Side-chain edits to a minibinder against a Bacteroidota FMN reductase-like protein

This site asks a binder to cover nonpolar helical surface while accommodating the arginine, glutamine and asparagine side chains that accompany it. The target is an NADPH-dependent FMN reductase-like domain-containing protein from Bacteroidota, and the binder is a helical minibinder of 79 residues.

Target sequence: MITIISGTNRPNANARLIAAIYAGLLQQMNIPHQILDLLEVPADFITTALYSNSGKNPAFNKLISMVEDSEKFVFIVPEYNGSFPGILKTFIDGLSYPNSFRNKKGALVGISTGTQGGALALSHLTDVLNYMGMHVLAAKPRLMHIHRNMEHGRVTNNLYLDLLQQQIDQFIIF

Starting binder sequence: GRSRSDDDDEELRRILRRLQRILNDADGDDDDDEEDFAEFLELFEAFLKAARRSRFNGNKKLREMFNKLFRAFLRRARQ

In silico complex, binder last:
Amino acid sequence: MITIISGTNRPNANARLIAAIYAGLLQQMNIPHQILDLLEVPADFITTALYSNSGKNPAFNKLISMVEDSEKFVFIVPEYNGSFPGILKTFIDGLSYPNSFRNKKGALVGISTGTQGGALALSHLTDVLNYMGMHVLAAKPRLMHIHRNMEHGRVTNNLYLDLLQQQIDQFIIF
Amino acid sequence: GRSRSDDDDEELRRILRRLQRILNDADGDDDDDEEDFAEFLELFEAFLKAARRSRFNGNKKLREMFNKLFRAFLRRARQ
Repeated sequence: MITIISGTNRPNANARLIAAIYAGLLQQMNIPHQILDLLEVPADFITTALYSNSGKNPAFNKLISMVEDSEKFVFIVPEYNGSFPGILKTFIDGLSYPNSFRNKKGALVGISTGTQGGALALSHLTDVLNYMGMHVLAAKPRLMHIHRNMEHGRVTNNLYLDLLQQQIDQFIIF
Repeated sequence: GRSRSDDDDEELRRILRRLQRILNDADGDDDDDEEDFAEFLELFEAFLKAARRSRFNGNKKLREMFNKLFRAFLRRARQ
């Protein structure tokens, strides 16, 4: 089971589009997968599901079960303020250390509307995941100018589809 | 009685037809395109959830329908 984590809770975000494309590629290959969309995180989970409240929020527990039942994860990571989104870090803080990610495997996809491509976000998240015991695939596509026509990017979709497929081909045997 | 596999296949087929209709209608140039795209993504995610609970991968016709839909989706996402 591969869980694709859409790394933001913004509605209609580019990360949601990329997660859907990624899921479609896996579906074409008949690879079992699911999408964990951070929009589904309960709005009050910081006060109802973390630390001394661990295990007390049923909606959050369903998301935790998706993580616990998966061996591989794909993170679709927009860059917010020079790093990955805070909601993703807070979600990770709600997971069991070390068992939620220990010896599991991750692949990261950076997305950006600008030219930096999410490089810092990917570096920061890699360190966090490695601390949790996750092995992270070296191939990390950076999808710059993600808004196709508004970001000059007709050709970028075809190249980016190739980059995603190449990462998948490496990740399924990782 | 009709098997659960047949009922699942019919539900998946209905979802795929609805997804295709949304793509066909989204060739308009008005404000509806953003709402149609959001509806498409919600329904697309629902399709993937339903397929995971079913024997979708064992149904070649449904896989071919999905592949055609997904290619059409990728073409429109480039516009």

All structures and effects on binding described here are computational judgements of a predicted interface, not measurements.

At the start, binder helices 2 and 3 and the loop between them lie against the target helix bearing Arg16 through Gln28, with helix 3 also reaching target Asn158 and Leu161. Each design is made from, and compared with, the best one so far, called the incumbent.

1. Computationally, the binder carrying R63T binds less favorably than the incumbent. Binder Arg63, in helix 3, only grazes target Asn30, and threonine makes no lasting target contact. Binder Asn57 gains a hydrogen bond to Asn30, so the contacts do not readily explain the loss. Arg63 stays.

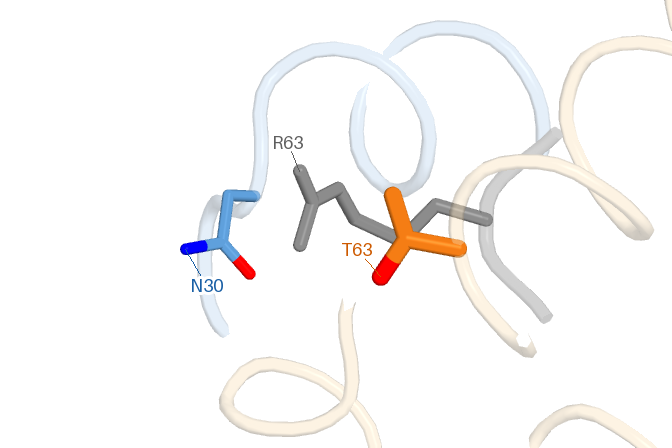
R63T beside target Asn30, with the old side chain in gray, the new one in orange and the target in blue. Only one of the repeated predictions is pictured each time, with dashes for its possible hydrogen bonds; some don't hold up in repeat predictions, and the text doesn't count them.

2. With L74Q, predicted binding deteriorates. Binder Leu74, in helix 3, rests against target Ile21 and Leu161, whereas glutamine retains only Leu161. Elsewhere, binder Asn67 gains a hydrogen bond to target Gln28, and binder Arg52 loses target Gln34. A polar amide probably suits this aliphatic patch less well than leucine does, and the edit is dropped.

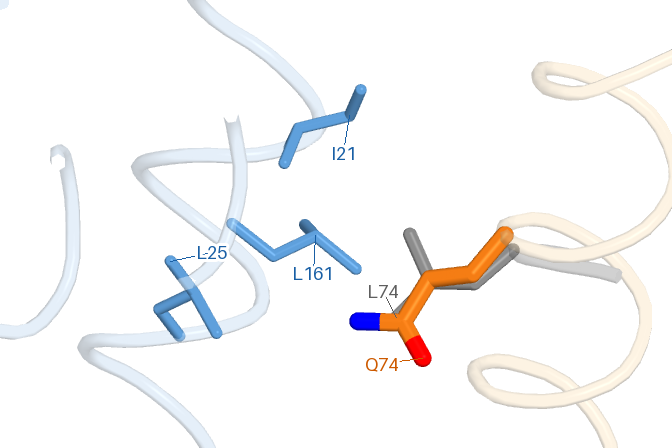
L74Q with target Ile21, Leu25 and Leu161.

3. For R63I, the prediction is much worse binding. In place of the glancing contact between binder Arg63 and target Asn30, there is now no reliable placement of the binder at all. Isoleucine and threonine both remove a positive charge and branch at the beta carbon, which helices tend to disfavor. Either property might account for both results, and Arg63 is retained.

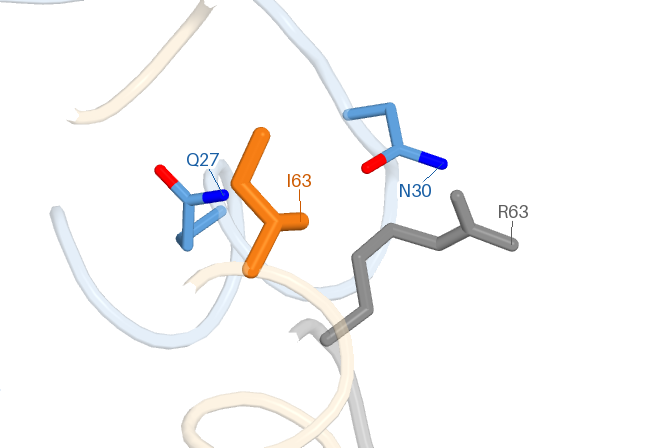
R63I with target Gln27 and Asn30.

4. The R52E design is expected to bind more loosely than the incumbent. Binder Arg52, in helix 2, lies against target Met1 and Gln34, while glutamate only brushes these residues and His33. The shorter side chain may lack the necessary reach, although the reversed charge could also matter. The incumbent stands.

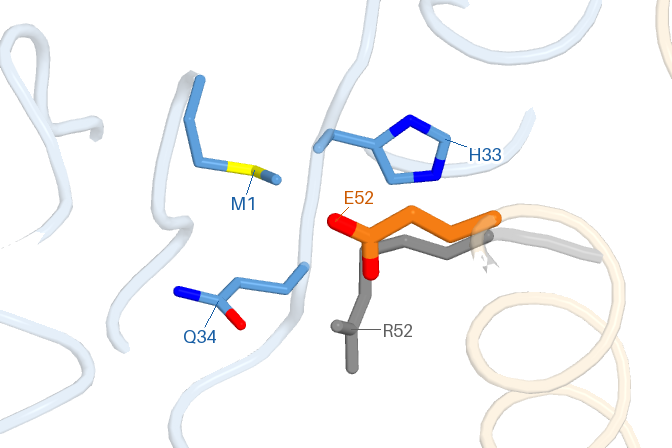
R52E with target Met1, His33 and Gln34.

5. L74E severely hurts modelled binding. The complex in which binder Leu74 meets target Ile21 and Leu161 is no longer predicted with confidence. Together with L74Q, this suggests that polarity is unwelcome here and charge more so, since stripping water from a carboxylate is costly. Leu74 stays.

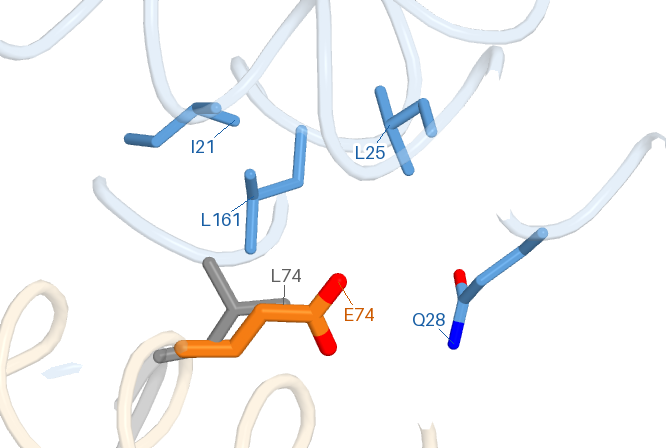
L74E with target Ile21, Leu25, Gln28 and Leu161.

6. F44K greatly compromises predicted affinity. Binder Phe44, in helix 2, covers target Ala20, but the lysine design finds no dependable binding arrangement. The small alanine plausibly leaves room for a broad nonpolar ring, which a flexible, charged chain replaces poorly. The edit is discarded.

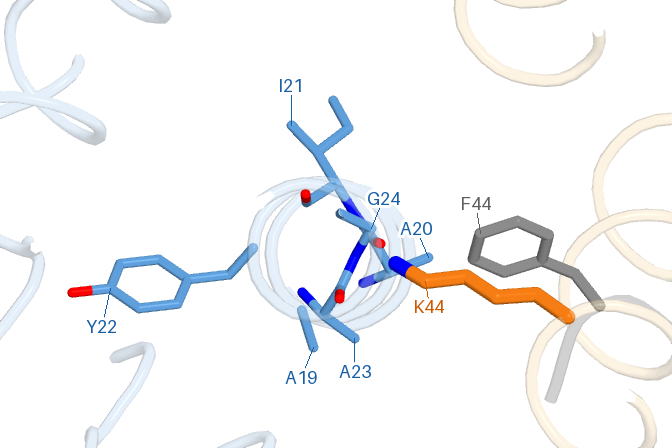
F44K laid onto the earlier design's pose, with target residues including Ala20, Ile21, Ala23 and Gly24.

7. Computationally, the binder carrying L48H binds far less favorably than the incumbent. Binder Leu48, in helix 2, sits against target Gln27; with histidine, the binder's position becomes uncertain. Although glutamine has a polar tip, its methylene groups offer nonpolar surface, which leucine may fit better than a rigid, polar ring. Leu48 is retained.

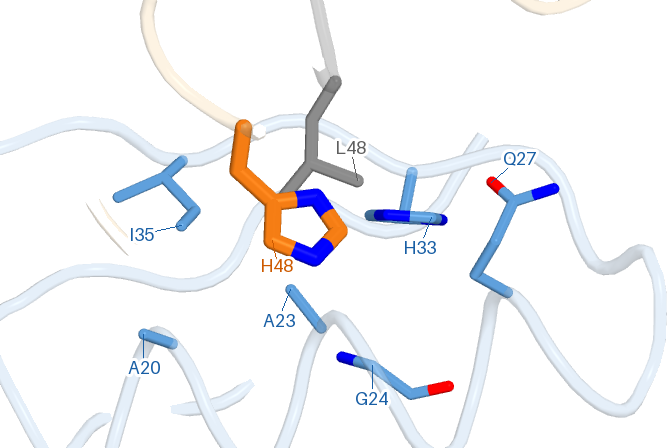
L48H with target residues including Ala23, Gly24, Gln27 and Ile35.

8. With E42N, predicted binding improves. Binder Glu42, in helix 2, scarcely reaches target Arg16, whereas asparagine forms a hydrogen bond with it. Binder Phe73 also picks up target Ala20, and binder Glu45 meets target Ile35 while approaching the like-charged Glu40. A well-placed neutral acceptor appears to be worth more here than a poorly engaged opposite charge, though the other shifts may contribute. This design becomes the incumbent.

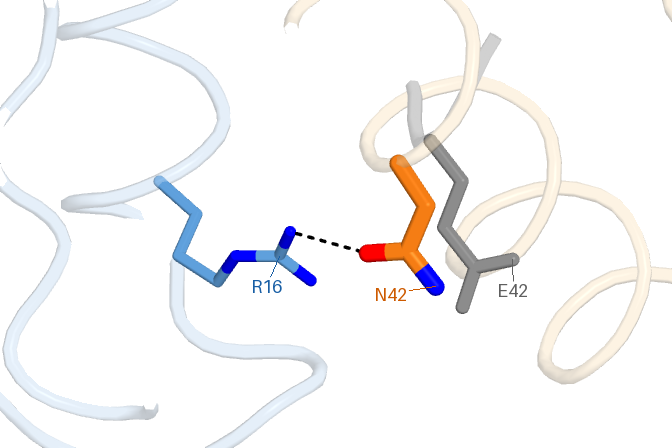
E42N with target Arg16.

9. For F70H, much worse binding is expected. Binder Phe70, in helix 3, spans target Ile21, Gly24, Leu25 and Gln28, and histidine yields no trustworthy complex. Glycine leaves a hollow among its larger helical neighbors, which a phenyl ring probably fills better than the smaller, more polar imidazole. Phe70 stays.

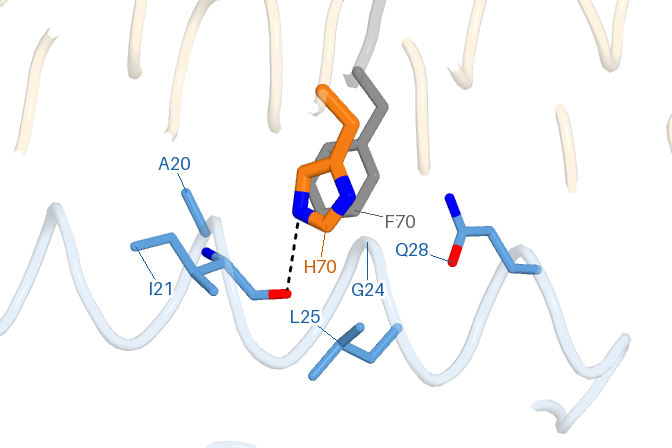
F70H with target Ala20, Ile21, Gly24, Leu25 and Gln28.

10. The F56Y design is predicted to bind more tightly than the incumbent. At this binder loop position, both rings lean on target Gln27. Binder Asn57 loses its hydrogen bond to Gln27, and binder Glu45 loses both its contact with target Ile35 and its proximity to target Glu40. Reduced repulsion or a hydroxyl better suited to polar surroundings might help, but the contacts do not settle the cause. F56Y is carried forward with E42N.

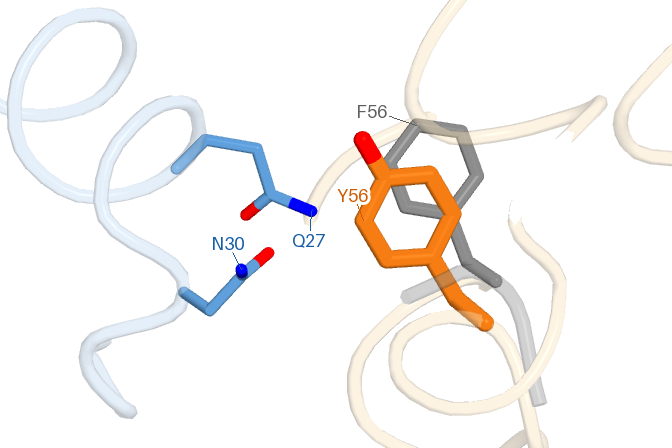
F56Y with target Gln27 and Asn30.

11. N24E neither helps nor hurts modelled binding appreciably. At this position in binder helix 1, neither asparagine nor glutamate keeps in touch with the target, which probably explains why the added charge is tolerated. The edit is not adopted.

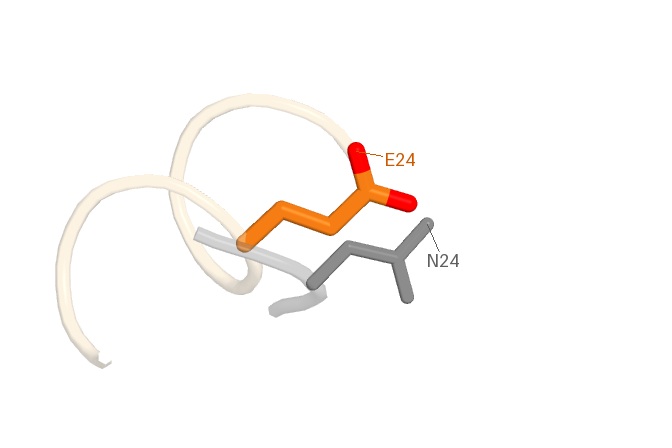
N24E, with no target residue near enough to be drawn.

12. A77L boosts predicted affinity. Binder Ala77, in helix 3, has no persistent target contact, whereas leucine reaches target Leu17 and Ile21. The longer aliphatic chain presumably buries hydrophobic surface that a methyl group cannot reach. A77L joins E42N/F56Y in the incumbent.

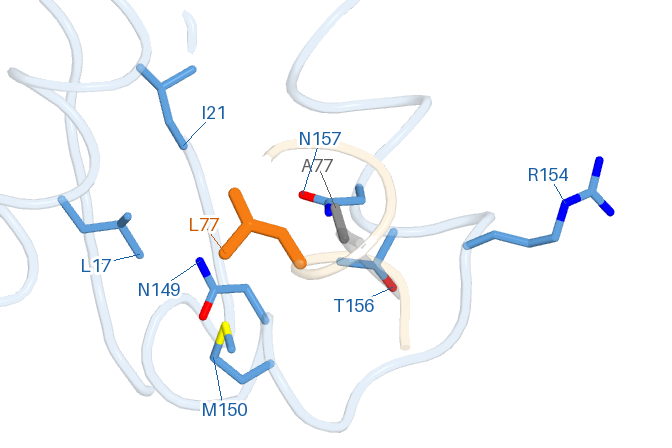
A77L with target residues including Leu17, Ile21 and Met150.

13. Computationally, the binder carrying R52Y binds far less favorably than the incumbent. Binder Arg52 at this stage contacts target Gln34, and tyrosine lies against Met1 instead. Binder Leu48 trades target Gln27 for Ile35, while binder Glu45 comes against target Ile35 and Asp37. The bulky ring may disturb the seating of helix 2. With R52E, this suggests a preference for arginine's length, flexibility or charge, and Arg52 stays.

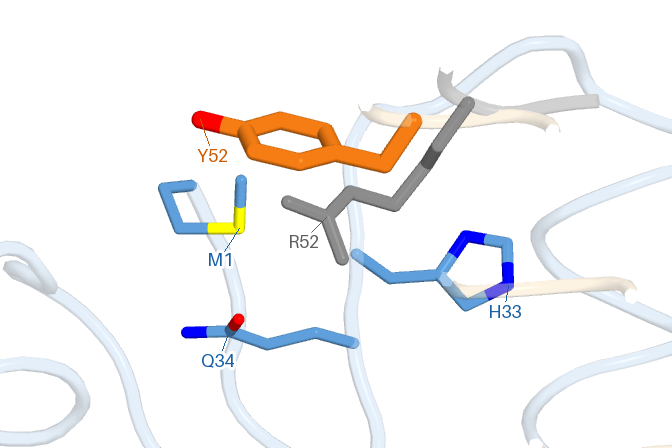
R52Y with target Met1, His33 and Gln34.

14. With R78H, predicted binding is essentially unchanged. Binder Arg78, in helix 3, both touches and hydrogen-bonds to target Asn158. Histidine preserves these interactions and adds contact with target Asn157, so hydrogen bonding may matter more here than a full positive charge. The incumbent keeps Arg78.

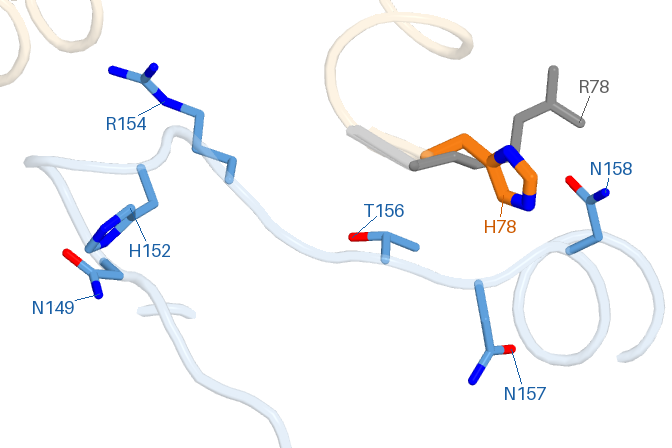
R78H with target residues including Thr156, Asn157 and Asn158.

15. For F70L, the prediction is much worse binding. Binder Phe70 bridges target Ile21, Gly24, Leu25 and Gln28, but the leucine design cannot be placed reliably. Since leucine is nonpolar and histidine aromatic, neither property alone seems sufficient; the site probably favors a large, flat, hydrophobic ring. The edit is dropped.

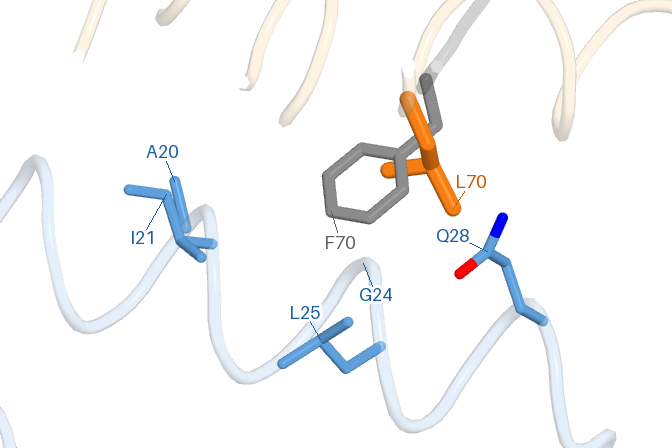
F70L laid onto the earlier design's pose, with target Ala20, Ile21, Gly24, Leu25 and Gln28.

The best design overall is E42N/F56Y/A77L. Its interface is modelled with confidence, and it is predicted to bind far better than the starting design.

Final binder sequence: GRSRSDDDDEELRRILRRLQRILNDADGDDDDDEEDFAEFLNLFEAFLKAARRSRYNGNKKLREMFNKLFRAFLRRLRQ

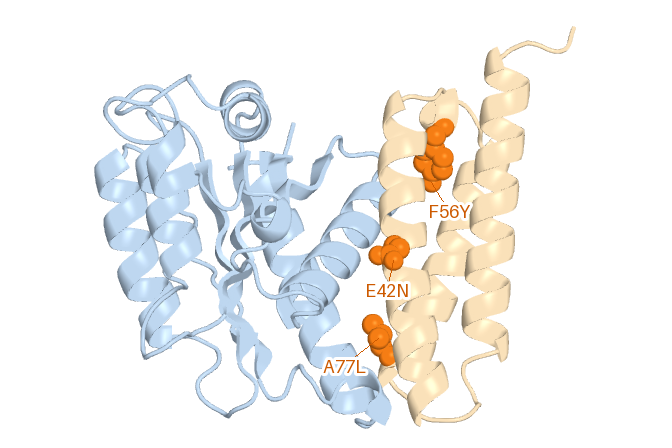
The final complex, with the target in pale blue, the binder in pale orange and the E42N/F56Y/A77L side chains as orange spheres.

The predictions favor a hydrophobic binder face along the target helix. Binder Phe44 covers target Ala20 and Gly24, and binder Phe70 occupies the hollow around Gly24. Leucine suits binder positions 48, 74 and 77, which in the final design meet target Gln27, Leu161 and the Leu17–Ile21 pair, respectively. Binder Phe37, Leu41 and Phe66 add packing, and binder Glu45 forms a salt bridge with target Arg16, though no edit tests these four.

Around that face, the predictions favor asparagine at binder position 42 to accept a hydrogen bond from target Arg16, tyrosine at 56 against target Gln27, and arginine at 52 against target Gln34. Arginine or histidine serves at 78, beside target Asn158. They disfavor polar or charged replacements at binder positions 44, 48, 70 and 74, leucine at 70, glutamate or tyrosine at 52, and threonine or isoleucine in place of Arg63, despite its minimal contact with the target.